The target is a bacterial protein of the phasin family, whose members typically coat intracellular polymer storage granules. The sequence used may be a single domain of it. Its binding site is a helical surface where charged side chains lie among hydrophobic ones.

Target sequence: MLQRNMEPVILHRNKIPNLPSSKEITMVVDLFSKALETPKTLPQPLVKANKLFVENMEKLLVLQMNSLKSYLDIGLNQMRAAAEITDLQSLQDFYKRQAEIAQTVQQKLMSDAKVMSEMATRFKTEMDGLTKATLEDVLPKAA

Starting antibody Fv: VH: EVKLVESGPELKKPGETVKISCKASGFTFTDYLINWVKQAPGKGLKWMGWINTDTGKLTYADDFKGRFAFSLETSASTAYLQINNLKNEDTATYFCARQEPFAEYFDYWGQGTTLTVSS VL: DIVMTQAPATLSVTPGDRVSLSCRASQSLYYGPYWYQQKSHESPRLLLKYNILRLSGIPSRFSGSGSGSDFTLTINSVEPEDVGMYYCQNDDDGRATFGGGTKLEIK

Here is the predicted structure of the unmutated complex.
């Protein structure tokens, strides 16, 4: 835990900043009350966009978890292989394999990047579709 | 409460036609795809296709191109599965299932309609 | 078309057992399959999204693991009400495919 020397950016002030007046407190409370009075239901385009966003975030998180596990498995297997080095031959064999593993990791990184790009493109297409459908619903037909 | 209620059991003879309904309630019908899934007695689930309730666009699985037709009655929040020229192999339970258009899974299912086709 | 292969076809277990149901895809999947439970005379119920994300109301004894083309649904401590069929499902460009299912039964 990093502790600053007792004072943030306002450390040289001789007194606590002015407290809000009763009018200012009332105005802040009124603003929160108005926000709480907003309809419980959101506009349909926002509901649909939020569902789409959450679904894509779930996909992204699952992809990251799968990728992390794969990299960890590679690393753990290499640590176990290193622990089995007992002579010059096994040492040489271990290092010869590192080029293959580096190529495997590079190919996986490229594959992961491609999947992320495809996901981003699909997300954009789906969001554009929602925007187009919304505009068609609110715009009058051309005569 | 999201519900999909299918029509009751059907007993038919080969060569006849059946129309199974799937009535939706508790959600905006036109925001979702309706999928149809076949389950023959003692067998697994077999996807038949979907229909987009907003646009009417549809897709049939390869094994279900021909005698099978999906349709909609949007004013009644109802999807239909019609099977023409019934065969004994059409004996099965038919489920309708809801899908968010951008999702890849079916979150709510009808109770299933049992169809028996026999001479 | 991506084929989903489930094994074993039938599992007979004792309550409290830890069981694993296999689902193998014919091609690697980005996110993994969706898992469904179908109890006798009922419609299927979605259990897991993307192999690992449990839906609200699904008991914590259900979990998914695996990646690529090999996926596993695990029931950590089987209960009598878990009896039924379990299906994995994949989606390929809007076309769904179910595995053949695994029947879970109590000895």
């Amino acid at each position: 835990m990093l502790q600053r020397n007792m004072e943030p950016v306002i450390l040289h002030r001789n007194k606590i900043p002015n407290l809000p007046s009763s009018k200012e407190i009332t105005m802040v409370v009124d603003l929160f009350s108005k926000a709480l009075e907003t309809p419980k239901t959101l506009p349909q385009p926002l509901v649909k966009a939020n569902k789409l966003f959450v679904e894509n975030m779930e996909k992204l998180l699952v992809l990251q978890m799968n990728s992390l596990k794969s990299y960890l498995d590679i690393g753990l297997n290499q640590m176990r292989a290193a622990a089995e080095i007992t002579d010059l031959q096994s040492l040489q064999d271990f290092y010869k394999r590192q080029a293959e593993i580096a190529q495997t990791v590079q190919q996986k990184l490229m594959s992961d990047a491609k999947v992320m790009s495809e996901m981003a493109t699909r997300f954009k297409t789906e969001m554009d579709g929602l925007t187009k459908a919304t505009l068609e619903d609110v715009l009058p037909k051309a005569a | 409460e999201v519900k999909l209620v299918e029509s009751g059991p059907e007993l038919k003879k080969p060569g006849e036609t059946v129309k199974i309904s799937c009535k939706a309630s508790g959600f905006t019908f036109t925001d979702y795809l309706i999928n149809w899934v076949k389950q023959a007695p003692g067998k697994g689930l077999k996807w038949m296709g979907w229909i987009n309730t907003d646009t009417g666009k549809l897709t049939y699985a390869d094994d279900f191109k021909g005698r099978f037709a999906f349709s909609l009655e949007t004013s009644a929040s109802t999807a239909y599965l019609q099977i023409n020229n019934l065969k004994n192999e059409d004996t099965a339970t038919y489920f309708c299932a809801r899908q968010e258009p951008f999702a890849e899974y079916f979150d709510y299912w009808g109770q299933g309609t049992t169809l028996t086709v026999s001479s | 078309d991506i084929v989903m292969t489930q094994a074993p076809a039938t599992l007979s277990v004792t309550p409290g057992d830890r069981v694993s149901l296999s689902c193998r895809a014919s091609q690697s999947l980005y996110y993994g399959p969706y898992w469904y439970q179908q109890k006798s005379h009922e419609s299927p119920r979605l259990l897991l999204k993307y192999n690992i994300l449990r839906l609200s109301g699904i008991p914590s004894r259900f979990s998914g693991s695996g990646s690529g083309s090999d996926f596993t649904l695990t029931i950590n401590s089987v209960e009598p009400e878990d009896v039924g069929m379990y299906y994995c499902q994949n989606d390929d460009d809007g076309r769904a495919t179910f595995g053949g299912g695994t029947k879970l039964e109590i000895k």

Binder residues carry the prefix H: (heavy chain) or L: (light chain), and target residues have none. Numbering is sequential along each chain and follows no antibody scheme. All structures and effects on binding come from computational prediction, and none is measured.

At the start, the heavy chain meets Lys48, Lys51, Leu52 and Glu55, while the light chain covers Glu55 to Met65 and reaches Val115. Each variant is compared with the reference, the best design so far.

## Variant 1

With H:Tyr32Trp and L:Tyr50Arg, predicted affinity decreases sharply. In the reference, H:Tyr32 in CDR-H1 hydrogen-bonds to Lys51, while L:Tyr50 in CDR-L2 hydrogen-bonds to Glu55 and lies against Lys59 and Val62. The variant yields no reliable binding geometry, so its contacts cannot explain the loss. Both edits are dropped.

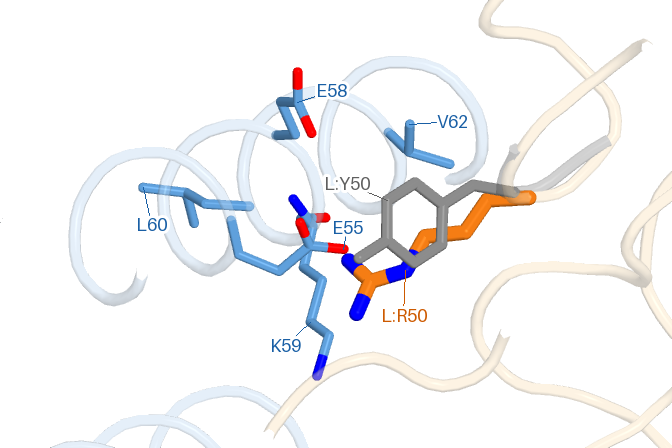
L:Tyr50Arg is overlaid on the reference pose near Glu55, Lys59 and Val62, with the old side chain gray, the new one orange and target residues blue. In every panel, a dashed line is a polar contact in that particular model; some don't hold up in repeat predictions, and the text doesn't count them.

## Variant 2

L:Tyr31Phe leaves computed binding essentially unchanged. The CDR-L1 tyrosine rests on Lys59. Phenylalanine, in a shifted pose, also reaches Leu63, Val115 and Met119. The hydroxyl appears dispensable, but the wider hydrophobic contact brings no clear gain, and the reference stands.

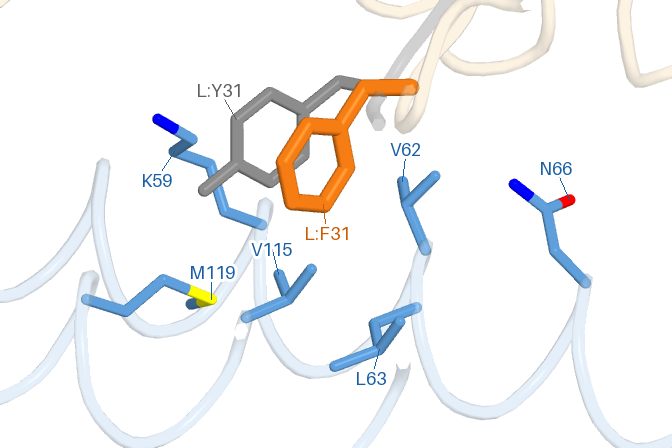
L:Tyr31Phe is shown with Lys59, Leu63, Val115 and Met119.

## Variant 3

The pair L:Tyr30Arg and L:Tyr31Leu is predicted to strengthen binding. The pose moves, and L:Arg30 keeps the tyrosine's contact with Val115 while adding a backbone hydrogen bond to Asn66. L:Leu31 extends from Lys59 to Val62 and Leu63, aliphatic neighbours that plausibly suit leucine. The credit cannot be divided, and both edits enter the reference.

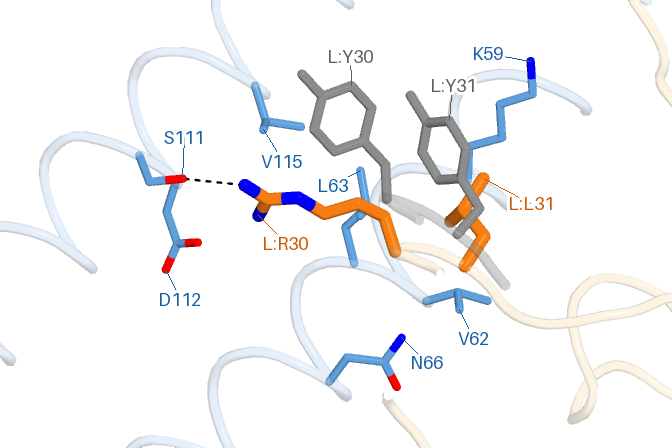
L:Tyr30Arg and L:Tyr31Leu are shown with Lys59, Val62, Leu63, Asn66 and Val115.

## Variant 4

Combining L:Arg30Leu with L:Tyr50Arg sends computed binding far down. L:Leu30 preserves the Asn66 and Val115 contacts and adds Leu63. L:Arg50 still lies against Lys59 and Val62, but loses the hydrogen bond to Glu55 and brings positive charge close to Lys59. Repulsion is a likely contributor, though neither edit is tested alone. Neither is kept.

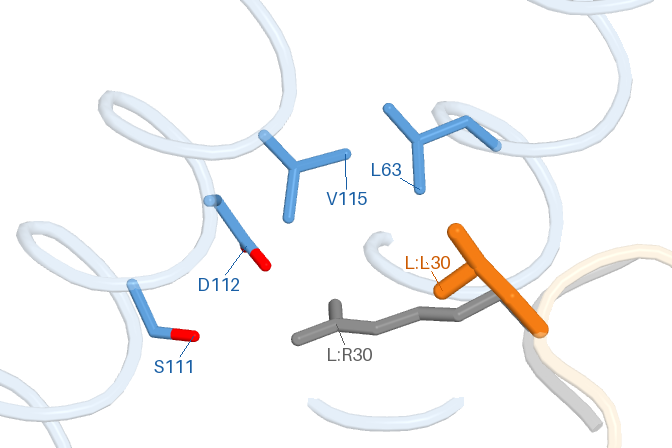
L:Arg30Leu is shown with Leu63, Ser111, Asp112 and Val115.

## Variant 5

H:Tyr105Ser with L:Tyr50Phe is predicted to bind about as tightly as the reference. Both tyrosines give up their hydrogen bonds to Glu55. H:Ser105 in CDR-H3 makes no lasting contact, whereas L:Phe50 sits against Glu58, Lys59 and Val62. H:Glu104 gains a salt bridge to Lys59 but also approaches the like-charged Glu55. The ring at L:50 may matter more than its hydroxyl, although compensation is possible. The reference is unchanged.

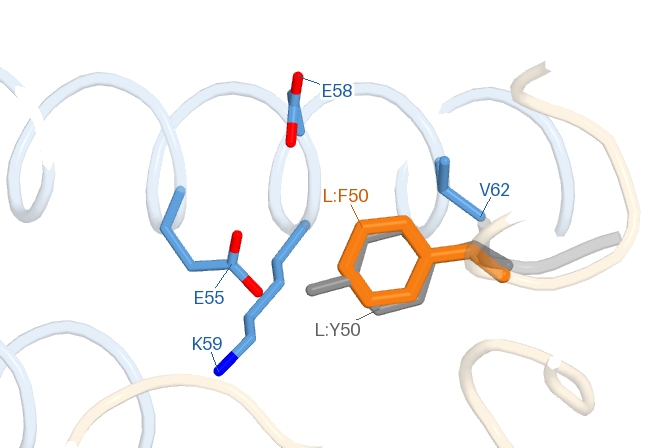
L:Tyr50Phe is shown with Glu55, Glu58, Lys59 and Val62.

## Variant 6

Together, H:Glu100Arg, H:Phe102Ser and L:Leu31Phe are predicted to weaken binding. In CDR-H3, position 100 trades a salt bridge with Lys51 for bridges to Glu55 and Glu126. Position 102 leaves Lys51, Leu52 and Glu55 to touch Arg122 and hydrogen-bond to Glu126 and, through backbone, Lys59. L:Phe31 exchanges Val62 for Val115 and Met119.

As the pose shifts, CDR-H1 contacts with Lys48 and Lys51 disappear, and these losses may outweigh the gains. The variant is set aside.

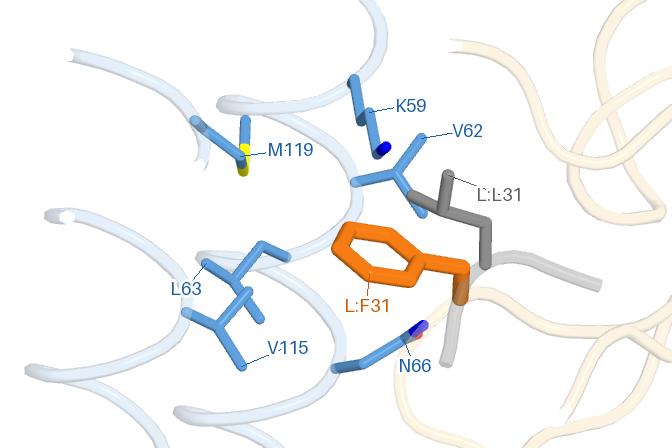
L:Leu31Phe is shown with Lys59, Val62, Leu63, Val115 and Met119.

## Variant 7

With H:Glu100Arg, H:Phe102Ser and H:Ala103Leu, predicted affinity increases. The pose shifts, and H:Arg100 again bridges Glu55 and Glu126, now also touching Leu52. The small, polar H:Ser102 hydrogen-bonds to Asn56 and Glu126, with backbone bonds to Lys59, Arg122 and Glu126. H:Leu103 lies along Glu55 and Lys59, where alanine had no stable contact. The old CDR-H1 contacts are again lost, but H:Thr28 now bonds to Lys48.

This variant differs from variant 6 only in having leucine at both H:103 and L:31, so the value of the two shared edits apparently depends on their surroundings. All three edits are carried forward.

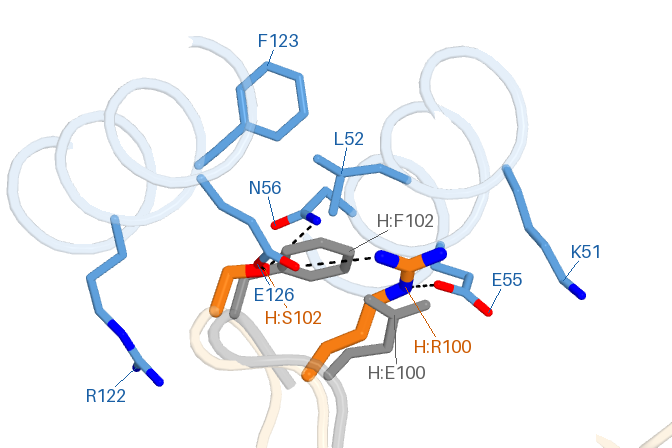
H:Glu100Arg and H:Phe102Ser are shown with Leu52, Glu55, Asn56, Arg122 and Glu126, the earlier binder overlaid on the new pose.

## Variant 8

The variant with H:Ser102Tyr, H:Glu104Asp and L:Arg30Tyr is predicted to bind much more weakly. H:Tyr102 lies on Arg122, Thr125 and Glu126 but lacks serine's hydrogen bonds to Asn56 and Glu126. In the reference, H:Glu104 forms salt bridges with Lys59 and Arg122, which the shorter aspartate seemingly cannot reach. L:Tyr30 loses the bridge that arginine now makes to Asp112. Each edit removes polar interactions, so none can be singled out, and all are discarded.

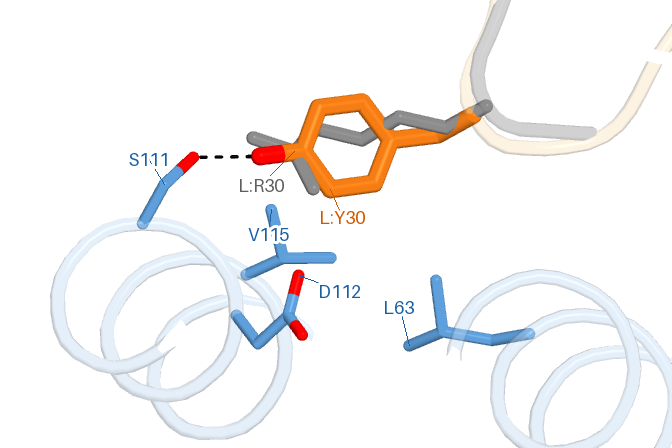
L:Arg30Tyr is shown with Leu63, Ser111, Asp112 and Val115.

## Variant 9

H:Leu103Trp plus H:Glu104Trp causes a large decrease in predicted affinity. H:Trp103 spreads beyond Glu55 and Lys59 to Leu52, Asn56 and Glu126, but H:Trp104 makes no steady contact. The bridges from H:Glu104 vanish, as does the one between H:Arg100 and Glu126. Extra bulk seems a poor substitute for charge pairing, and the reference stays.

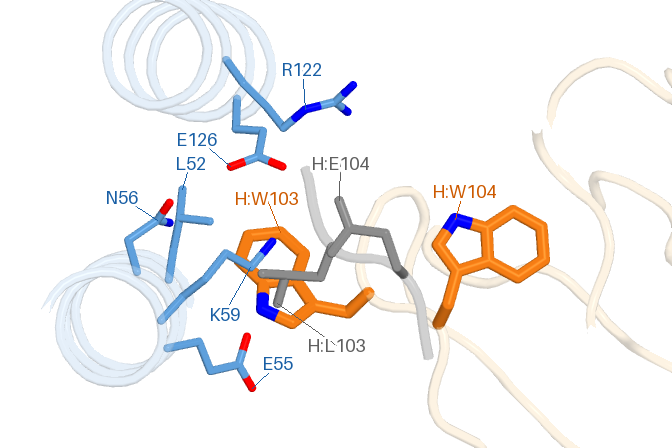
H:Leu103Trp and H:Glu104Trp are shown with Glu55, Asn56, Lys59, Arg122 and Glu126.

## Variant 10

H:Asp31Thr alone raises computed binding. This CDR-H1 position gives up a salt bridge with Lys48 and settles against Leu130, which probably suits threonine's methyl group better than a carboxylate. Elsewhere, H:Asp54 in CDR-H2 gains a bridge to Lys132, and CDR-H3 adds packing on Asn56 and Glu126. A salt bridge can thus be worth trading away. The edit joins the reference.

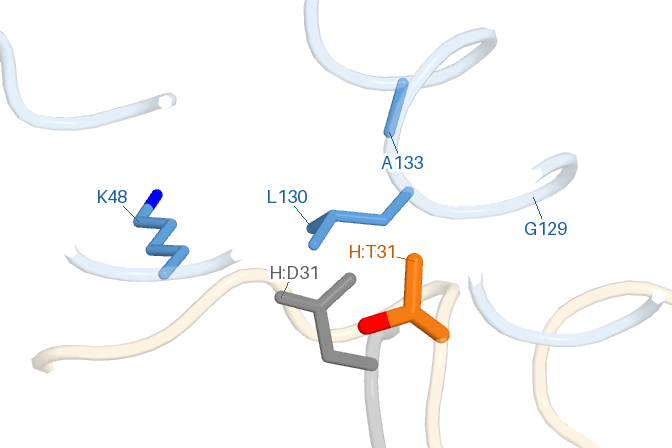
H:Asp31Thr is shown with Lys48, Gly129, Leu130 and Ala133.

## Variant 11

When H:Leu103Phe accompanies L:Tyr50Lys, computed binding goes down. H:Phe103 retains leucine's contacts except Asn56. L:Lys50 no longer touches Glu58 and places a cationic side chain beside Lys59. H:Arg100 also loses its packing on Leu52 and Glu55, and new heavy-chain contacts with Thr125, Gly129 and Lys132 apparently fail to compensate. Neither edit is retained.

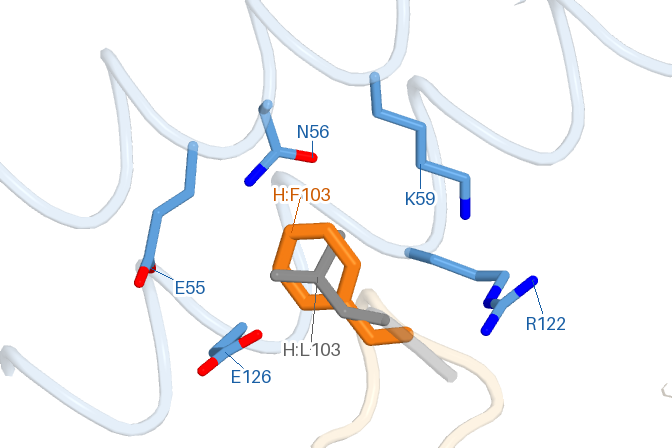
H:Leu103Phe is shown with Glu55, Asn56, Lys59 and Arg122.

## Variant 12

The framework edit L:Lys49Tyr is predicted to weaken binding greatly. Lysine forms a salt bridge with Glu58. In a shifted pose, tyrosine instead meets the target's Arg97 and Glu100, while CDR-H3 loses packing on Glu55 and Asn56. The original charge pair may help hold the antibody in register, and lysine stays.

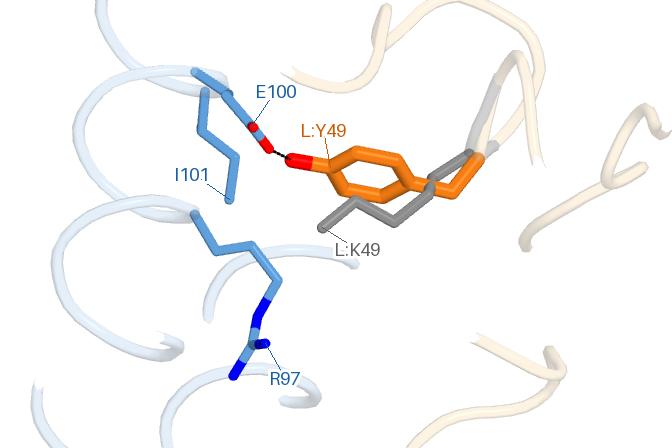
L:Lys49Tyr is shown with the target's Arg97, Glu100 and Ile101, the earlier binder overlaid on the new pose.

## Variant 13

Predicted affinity decreases with H:Arg100Gln. Arginine packs on Leu52 and bridges Glu55 and Glu126, whereas the shorter, neutral glutamine only grazes them. H:Leu103 also loses contact with Asn56 and Lys59. This single edit suggests that arginine's charge and reach matter, and it is not adopted.

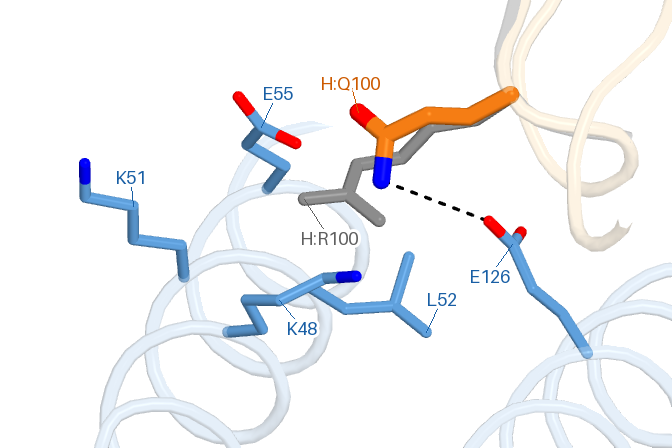
H:Arg100Gln is shown with Leu52, Glu55 and Glu126.

## Variant 14

H:Arg100Asn is predicted to bind more weakly than the reference. Asparagine touches Leu52 and Glu126 but cannot form salt bridges. CDR-H1 rearranges its contacts with Lys48, and H:Leu103 loses Lys59 and Arg122. As with glutamine, a neutral amide seems inadequate between the glutamates, so arginine remains.

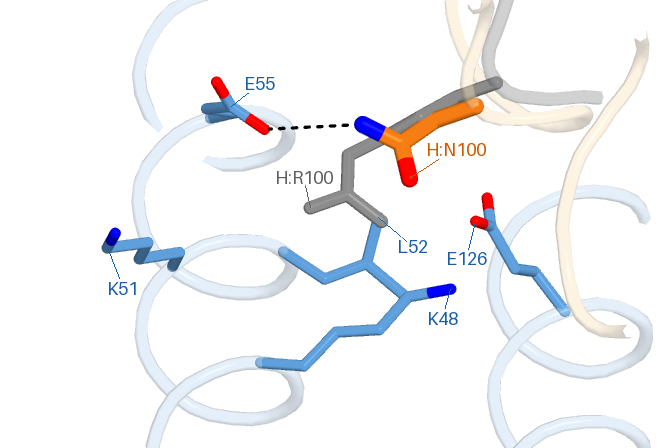
H:Arg100Asn is shown with Lys48, Leu52, Glu55 and Glu126.

## Variant 15

With H:Thr31Asp, H:Leu103Pro and L:Arg30Tyr, computed binding falls steeply. H:Asp31 returns from Leu130 to Lys48, undoing variant 10, and the bridge from H:Asp54 to Lys132 goes too. H:Pro103 keeps only Glu55, losing Asn56, Lys59 and the backbone bond to Arg122. L:Tyr30 again lacks the Asp112 bridge. All three may contribute, and none is kept.

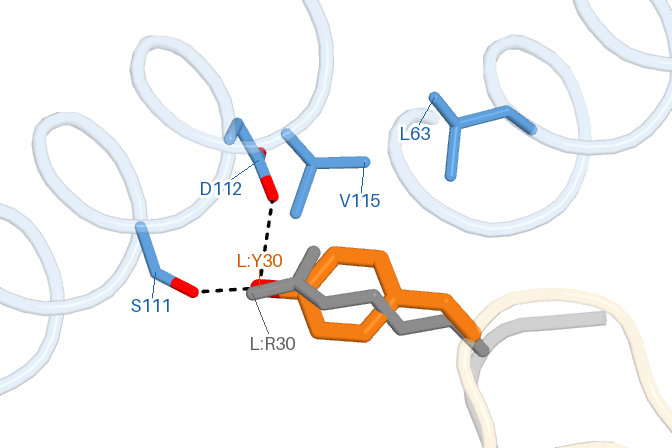
L:Arg30Tyr is shown with Leu63, Ser111, Asp112 and Val115.

## Variant 16

H:Tyr105Phe and L:Tyr50Thr together lower predicted affinity substantially. Either ring at H:105 merely brushes Glu55. L:Thr50, however, reaches only Val62, leaving Glu58 and Lys59, and H:Arg100 loses its bridge to Glu55. Loss of the L:50 ring is the likelier cause, though it is not isolated. The reference holds.

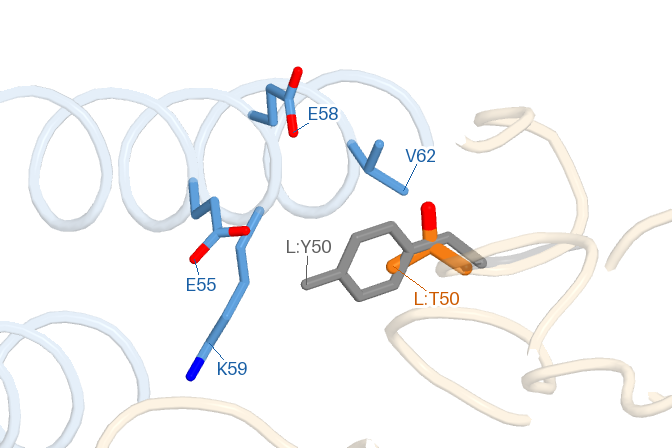
L:Tyr50Thr is shown with Glu55, Glu58, Lys59 and Val62.

## The resulting design

The best design is variant 10, carrying H:Asp31Thr, H:Glu100Arg, H:Phe102Ser, H:Ala103Leu, L:Tyr30Arg and L:Tyr31Leu. It is predicted to bind far more tightly than the starting antibody, and its interface is modelled with confidence.

Final sequence: VH: EVKLVESGPELKKPGETVKISCKASGFTFTTYLINWVKQAPGKGLKWMGWINTDTGKLTYADDFKGRFAFSLETSASTAYLQINNLKNEDTATYFCARQRPSLEYFDYWGQGTTLTVSS VL: DIVMTQAPATLSVTPGDRVSLSCRASQSLRLGPYWYQQKSHESPRLLLKYNILRLSGIPSRFSGSGSGSDFTLTINSVEPEDVGMYYCQNDDDGRATFGGGTKLEIK

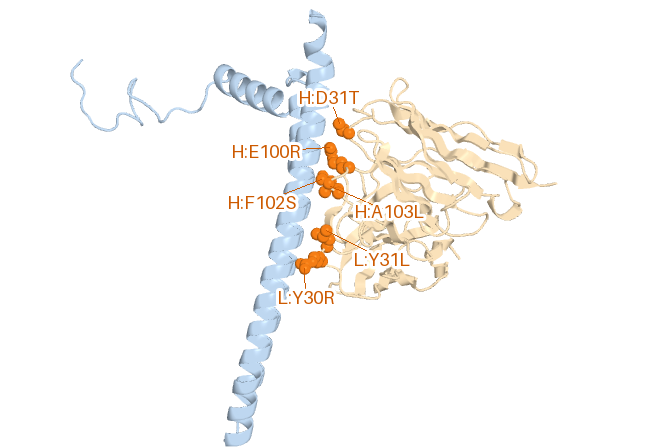
The final complex is shown with the target pale blue, the binder pale orange and side chains that differ from the start as orange spheres.

## What the target wants

The predictions favor a CDR-H3 that complements the charges on both sides of the site. H:Arg100 pairs with Glu55 and Glu126, and H:Glu104 with Lys59 and Arg122. Between them, a small polar H:Ser102 supplies hydrogen bonds, and H:Leu103 packs along Glu55, Asn56 and Lys59. Nearby, threonine at H:31 is preferred to aspartate and rests on Leu130.

On the light chain, they favor L:Lys49 opposite Glu58, an aromatic ring at L:50 over Lys59 and Val62, leucine at L:31 against Val62 and Leu63, and L:Arg30 reaching Asp112. The evidence is most direct for H:31, H:100 and L:49, where single edits change computed binding. The other preferences rest on combined edits.

The predictions argue against neutral amides at H:100 and tyrosine at L:49. With less certainty, they also disfavor bulky aromatics at H:102 to H:104, proline at H:103, a shortened acid at H:104, removing the charge at L:30, and small or positively charged side chains at L:50.